The target is Hha, the hemolysin expression-modulating protein of Escherichia coli O157:H7. A nanobody is modelled against a site formed by its helices and nearby loops, including the C-terminal tail.

Target sequence: MSEKPLTKTDYLMRLRRCQTIDTLERVIEKNKYELSDNELAVFYSAADHRLAELTMNKLYDKIPSSVWKFIR

Starting nanobody: EVQLVESGGGLVQPGGSLTLSCAASGFSIRGATVAWYRQAPGKKRELVAGVFIFGTTNYMDSVKGRFTISRDNAKNSVYLQMNSLRAEDTAVYYCAALELLGDSGFDSYWGQGTLVTVSS

A model of the two together, with the target as the first chain:
């Protein structure tokens, strides 16, 4: 049986269970101790994606550039 | 008091390089999304590059491959490495941060800007 590494999308689907930024932060903190450096890089990409979704209160297939327009 | 302070701007020839720095005080950038904007005279301010909390980056098309944004949480700073500079890169460059406050919302902060001039 061949095992494939988890993708960004695989991690993102797990992280979408988090409905608040505080819950997301706790899950991220736990996972950083359980993942290898290579896995963690992919996981962090998903974590940034989910954080953007919670910030904007909307789901995205790809983080749009419009998330930056609220900085000012 | 919260501050973002840009530095590293100056006069540079086309094809040259500059490194811009953005040093934060009064809050930790560890919990913030940080971006560089620029504004040329008579033009709208535009997003140049951004870096999310965990390191995901975004670049405007015209700077991809030439500019690199990075964050150093330990130094509470963000950097913009600008290579292969062109005259159209001439602008005032601003650092901006969106600090996430958990479920309490967000705060945004802006620096005062640093001038980059690309000229022969």
């Amino acid at each position: 049986m061949s095992e494939k590494p988890l993708t960004k999308t695989d991690y993102l689907m797990r992280l979408r269970r988090c409905q608040t930024i505080d819950t997301l932060e706790r899950v991220i903190e736990k996972n950083k101790y359980e993942l290898s450096d290579n896995e963690l890089a992919v996981f962090y990409s998903a974590a940034d994606h989910r954080l953007a979704e919670l910030t904007m209160n909307k789901l995205y297939d790809k983080i749009p550039s419009s998330v930056w327009k609220f900085i000012r | 008091e919260v501050q973002l302070v840009e530095s590293g701007g100056g006069l540079v020839q086309p094809g040259g390089s500059l490194t811009l720095s953005c040093a934060a005080s009064g809050f930790s950038i560890r919990g913030a999304t940080v971006a560089w904007y620029r504004q040329a005279p008579g033009k709208k301010r535009e997003l140049v590059a951004g870096v999310f909390i965990f390191g995901t980056t975004n670049y405007m098309d015209s700077v991809k491959g030439r500019f690199t944004i990075s964050r150093d949480n330990a130094k509470n700073s963000v950097y913009l490495q600008m290579n292969s500079l062109r005259a159209e890169d001439t602008a005032v460059y601003y650092c901006a941060a969106l600090e996430l406050l958990g479920d309490s919302g967000f705060d945004s902060y802006w620096g005062q800007g640093t001038l980059v001039t690309v000229s022969s």

All structures and changes in binding here are computational predictions, and none has been checked by experiment. Numbering is sequential along each chain and follows no antibody scheme. Every mutation is in the nanobody, and each variant is made from and compared with the incumbent, the best design so far.

What does p.Val34Met/p.Phe54Asp do? Val34 in CDR1 grazes Hha's Trp68. Phe54 in CDR2 rests against Hha's Ile28, Tyr44, Ala47 and Asp48, its backbone hydrogen-bonding to Asp48.

Result: The variant is predicted to bind far more weakly and is dropped. No reliable binding mode emerges. A carboxylate plausibly suits this largely hydrophobic patch poorly, especially beside an acid, but Met34 may contribute.

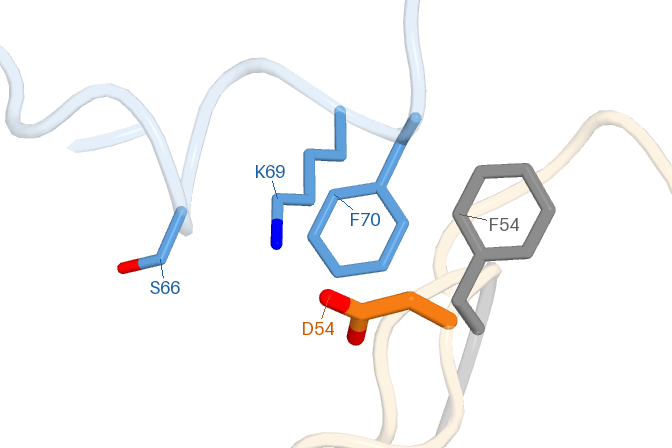
Close-up of p.Phe54Asp with the old binder overlaid on the new pose: old side chain gray, new one orange, and Hha's Ser66, Lys69 and Phe70 blue. Dashes in these pictures mark polar contacts in a single prediction; the text counts only contacts that most of the models share.

How does p.Ser108Thr fare? Ser108 in CDR3 touches Hha's Ile71 and hydrogen-bonds to its backbone.

Result: The mutation is computed to be unfavorable, so serine stays. The nanobody's placement becomes uncertain. Threonine keeps the hydroxyl, but its added methyl may crowd Hha's tail.

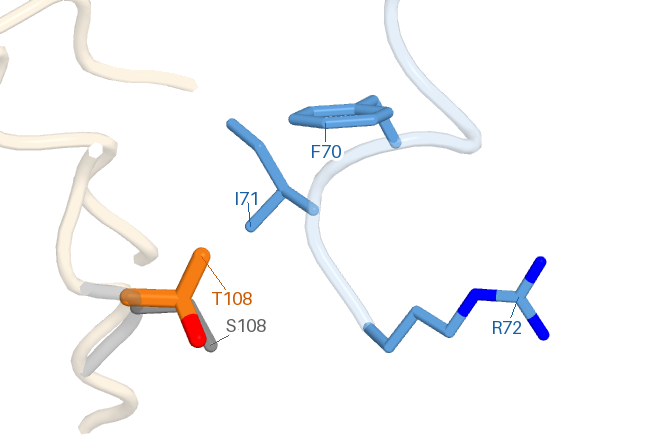
The p.Ser108Thr site with Hha's Phe70, Ile71 and Arg72.

What follows from p.Phe54Asp/p.Ser108Asp? It replaces both the ring lying against Hha's helices and the hydroxyl bonded to Hha's Ile71.

Result: This pair is predicted to impair binding greatly and is discarded. The model settles on no dependable arrangement. Burying either new charge could be costly, though their effects are not separated here.

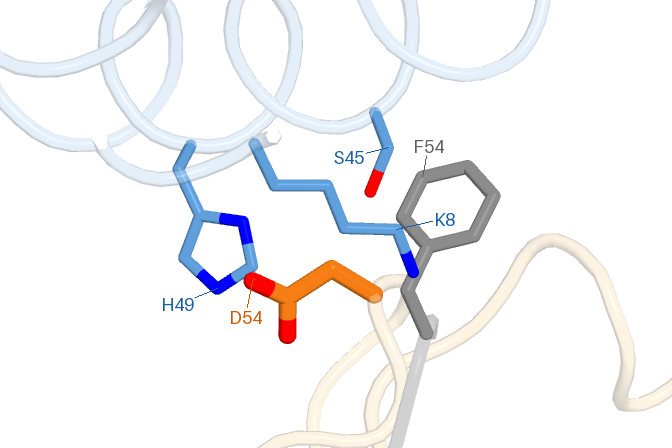
The p.Phe54Asp site, old binder overlaid on the new pose, with Hha's Lys8, Ser45 and His49.

What about p.Phe52Asp/p.Phe54Asp? Besides the ring at 54, this replaces CDR2's Phe52, which contacts Hha's Asp48, Ile63, Val67 and Trp68.

Result: Predicted binding is about unchanged, and the incumbent stays. The nanobody docks differently: Asp52 hydrogen-bonds to Hha's Gln19, Thr20 and Thr23, while Asp54 brushes Thr20. The tie therefore offers no evidence that the original patch accepts aspartate.

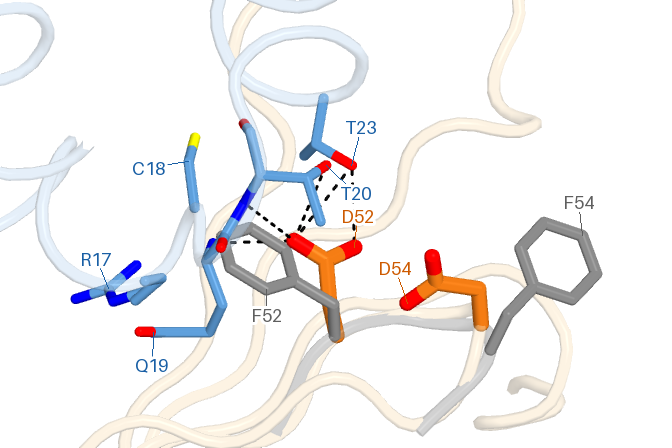
Mutations p.Phe52Asp/p.Phe54Asp, old binder overlaid on the new pose, with Hha's Arg17, Cys18, Gln19, Thr20 and Thr23.

How does p.Phe52Leu/p.Phe54Tyr compare? The same rings change, the first beside Hha's Ile63 and Trp68, the second beside its Ile28 and Tyr44.

Result: Predicted to bind far more tightly, this variant becomes the incumbent. Leu52 keeps Hha's Asp48, Ile63 and Trp68 but loses Val67. Tyr54 retains the old ring's contacts and, in this model, reaches Hha's Leu51. Both preserve nonpolar surface and may fit better, but neither can be credited alone.

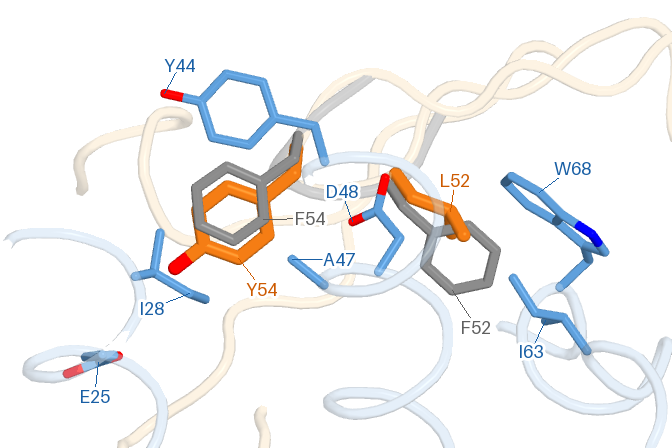
Mutations p.Phe52Leu/p.Phe54Tyr among Hha's Glu25, Ile28, Tyr44, Ala47, Asp48, Ile63 and Trp68.

What does p.Leu100Ile/p.Asp107Val do in CDR3? Leu100 lies against Hha's Ile21 and Leu51, while Asp107 has no lasting contact with the target.

Result: The pair is slightly superior by the score and is carried forward. Ile100 keeps the same partners, and Val107 gains none. Elsewhere, nanobody Asp103 adds contacts with Hha's Thr20 and Ile21, while contacts with Hha's Phe70 are lost. The loop may shift subtly, but the cause is unclear.

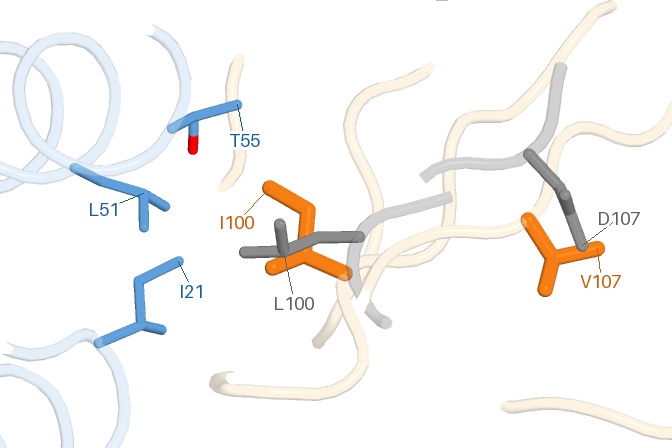
Mutations p.Leu100Ile/p.Asp107Val with Hha's Ile21, Leu51 and Thr55.

What happens with p.Leu98Trp/p.Ile100Leu? Leu98 in CDR3 touches Hha's Phe70 and Ile71, and Ile100 touches its Ile21 and Leu51.

Result: The combination is computed to be highly unfavorable and is rejected. Trp98 meets Hha's Trp68 and Ile71 and bonds to its Val67 backbone, while nanobody Tyr37 trades its bond to Hha's Trp68 backbone for one to Lys69. Leu100 merely restores an earlier residue with the same partners, so the bulky indole is the likelier cause.

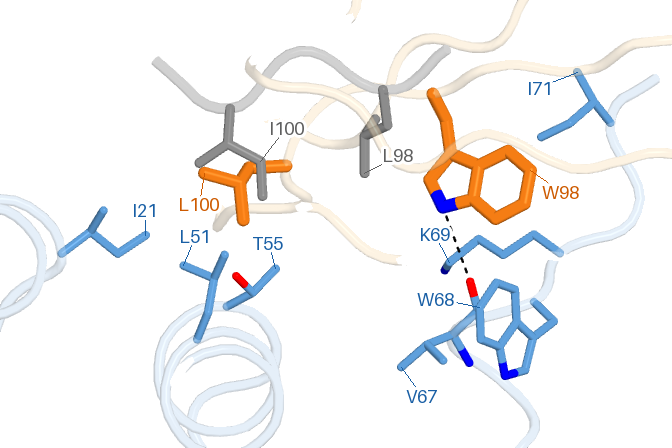
Mutations p.Leu98Trp/p.Ile100Leu with Hha's Ile21, Leu51, Thr55, Val67, Trp68, Lys69 and Ile71.

How does p.Asn58Leu fare? Asn58 in CDR2 sits against Hha's Trp68.

Result: Leucine is predicted to impair binding and is not kept. It still touches Trp68, but nanobody Tyr37 and Trp110 lose their packing with Hha's Ile71 as contacts with its Phe70 form. Asparagine's polar amide may suit this spot better.

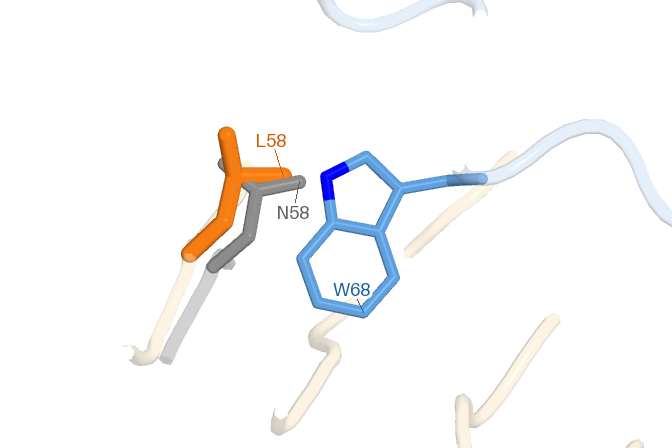
The p.Asn58Leu site beside Hha's Trp68.

What does p.Asn58Tyr do, replacing the same amide next to Hha's Trp68 with an aromatic ring?

Result: This variant is probably inferior by the score, so Asn58 remains. Tyr58 also touches Trp68, and the contacts do not explain the difference.

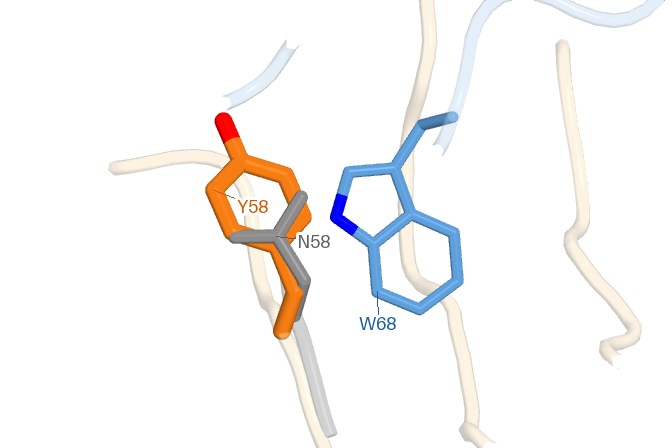
The p.Asn58Tyr site beside Hha's Trp68.

What follows from p.Ala97Val/p.Asp103His in CDR3? Ala97 only brushes Hha's Ile71. Asp103 contacts Hha's Thr20, Ile21 and Asp22, hydrogen-bonding to the last two backbones despite sharing Asp22's charge.

Result: The variant is predicted to bind much more weakly and is set aside. Val97 grazes Hha's Phe70, and His103 keeps only faint contact with its Ile21. Aspartate plausibly caps exposed backbone amides at the start of that helix, which histidine would do poorly, though Val97 may share the blame.

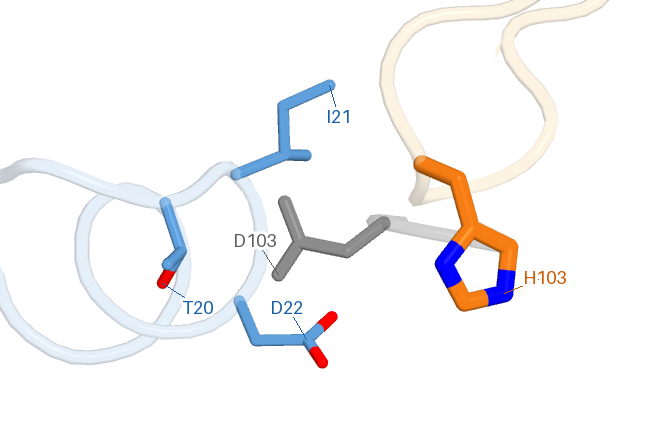
The p.Asp103His site with Hha's Thr20, Ile21 and Asp22.

How does p.Val51Phe/p.Leu52Tyr compare? In CDR2, Val51 scarcely reaches Hha's Trp68, while Leu52 sits among its Asp48, Ile63 and Trp68.

Result: Far inferior by the score, the pair is dropped. It yields no trustworthy docking geometry. Phenylalanine fitted at 52 earlier, so a ring there is an insufficient explanation; the added hydroxyl or the bulk at 51 may disturb the loop.

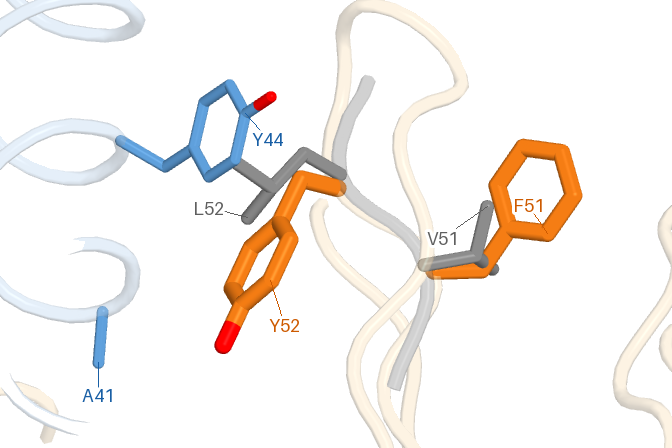
Mutations p.Val51Phe/p.Leu52Tyr, old binder overlaid on the new pose, with Hha's Ala41 and Tyr44.

What does p.Ser108Asp do alone? In the incumbent, Ser108 lightly touches Hha's Ile71 and Arg72.

Result: Aspartate is computed to be unfavorable, and serine is retained. Asp108 presses against Hha's Phe70 and Ile71, forming no salt bridge with its Arg72. Those nonpolar neighbors probably compensate poorly for stripping water from a charge.

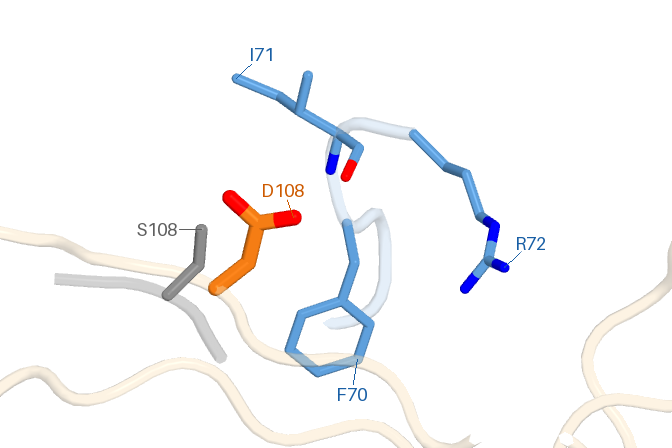
The p.Ser108Asp site with Hha's Phe70, Ile71 and Arg72.

What happens with p.Arg30Ser? Arg30 in CDR1 makes no persistent contact with Hha.

Result: The mutation is predicted to improve binding slightly and is adopted. Ser30 likewise lacks a steady partner. Nanobody Thr33 and Ala35 gain contact with Hha's Phe70, but that also occurs in rejected variants, so the contacts leave the gain unexplained.

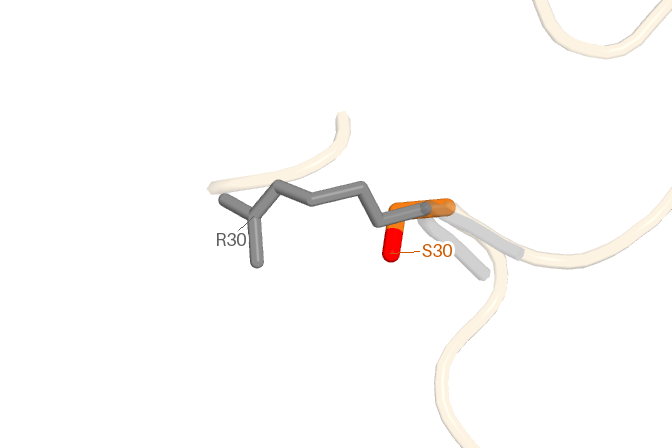
The p.Arg30Ser site, with no Hha residue near enough to draw.

How does p.Asn58Tyr/p.Ser108Thr fare? Asn58 adjoins Hha's Trp68, and Ser108 hydrogen-bonds to its Ile71 backbone.

Result: Together these are predicted to impair binding, and the incumbent stands. Tyr58 still meets Trp68, while Thr108 bonds to Hha's Phe70 backbone instead, suggesting that the tail slips. The outcome agrees with the direction of each single mutation.

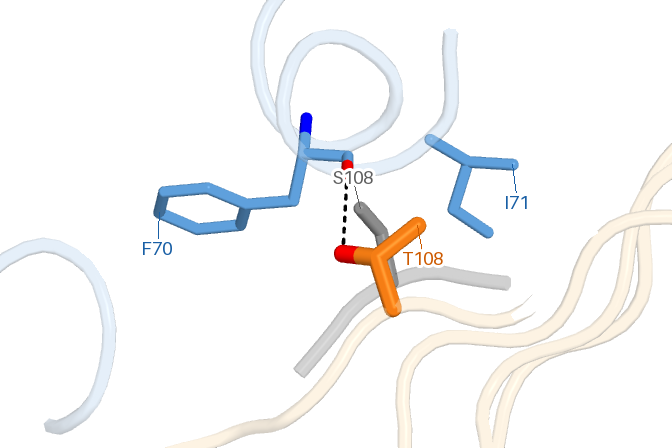
The p.Ser108Thr site with Hha's Phe70 and Ile71.

The best design in the series carries p.Arg30Ser/p.Phe52Leu/p.Phe54Tyr/p.Leu100Ile/p.Asp107Val and is predicted to bind far more tightly than the starting nanobody.

Final sequence: EVQLVESGGGLVQPGGSLTLSCAASGFSISGATVAWYRQAPGKKRELVAGVLIYGTTNYMDSVKGRFTISRDNAKNSVYLQMNSLRAEDTAVYYCAALEILGDSGFVSYWGQGTLVTVSS

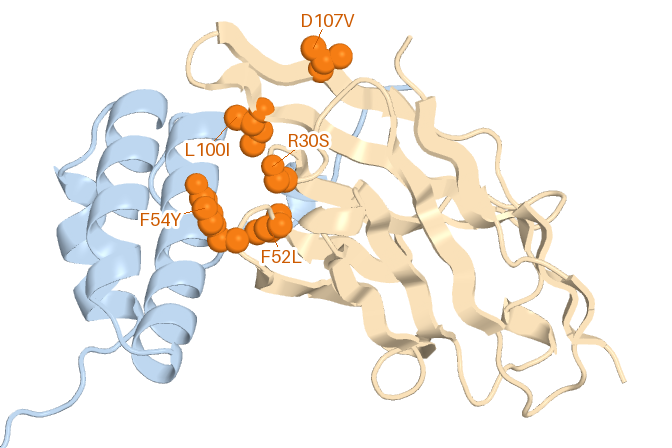
The whole final complex, Hha pale blue and nanobody pale orange, with side chains that differ from the start as orange spheres.

The predictions favor a binder that covers Hha's nonpolar patches with uncharged side chains: Leu52 against Hha's Ile63 and Trp68, paired with an aromatic Tyr54 against its Ile28, Tyr44 and Ala47, plus aliphatic Leu98 and Ile100 against its Phe70 and Leu51, respectively. Hydrogen bonds complete the modelled interface. The CDR2 backbone and Thr56 hold Hha's Asp48, the acidic Asp103 meets the backbone of its Ile21 and Asp22, and nanobody Tyr37, Ser108 and Trp110 engage its C-terminal backbone.

Small polar residues are favored at two binder positions, asparagine at 58 and serine at 108. The predictions argue against leucine and probably tyrosine at 58, and against threonine or aspartate at 108. On the evidence of combined mutations only, they also disfavor aspartate at 54 in this pose, extra bulk at 51, 52 and 98, and histidine in place of Asp103.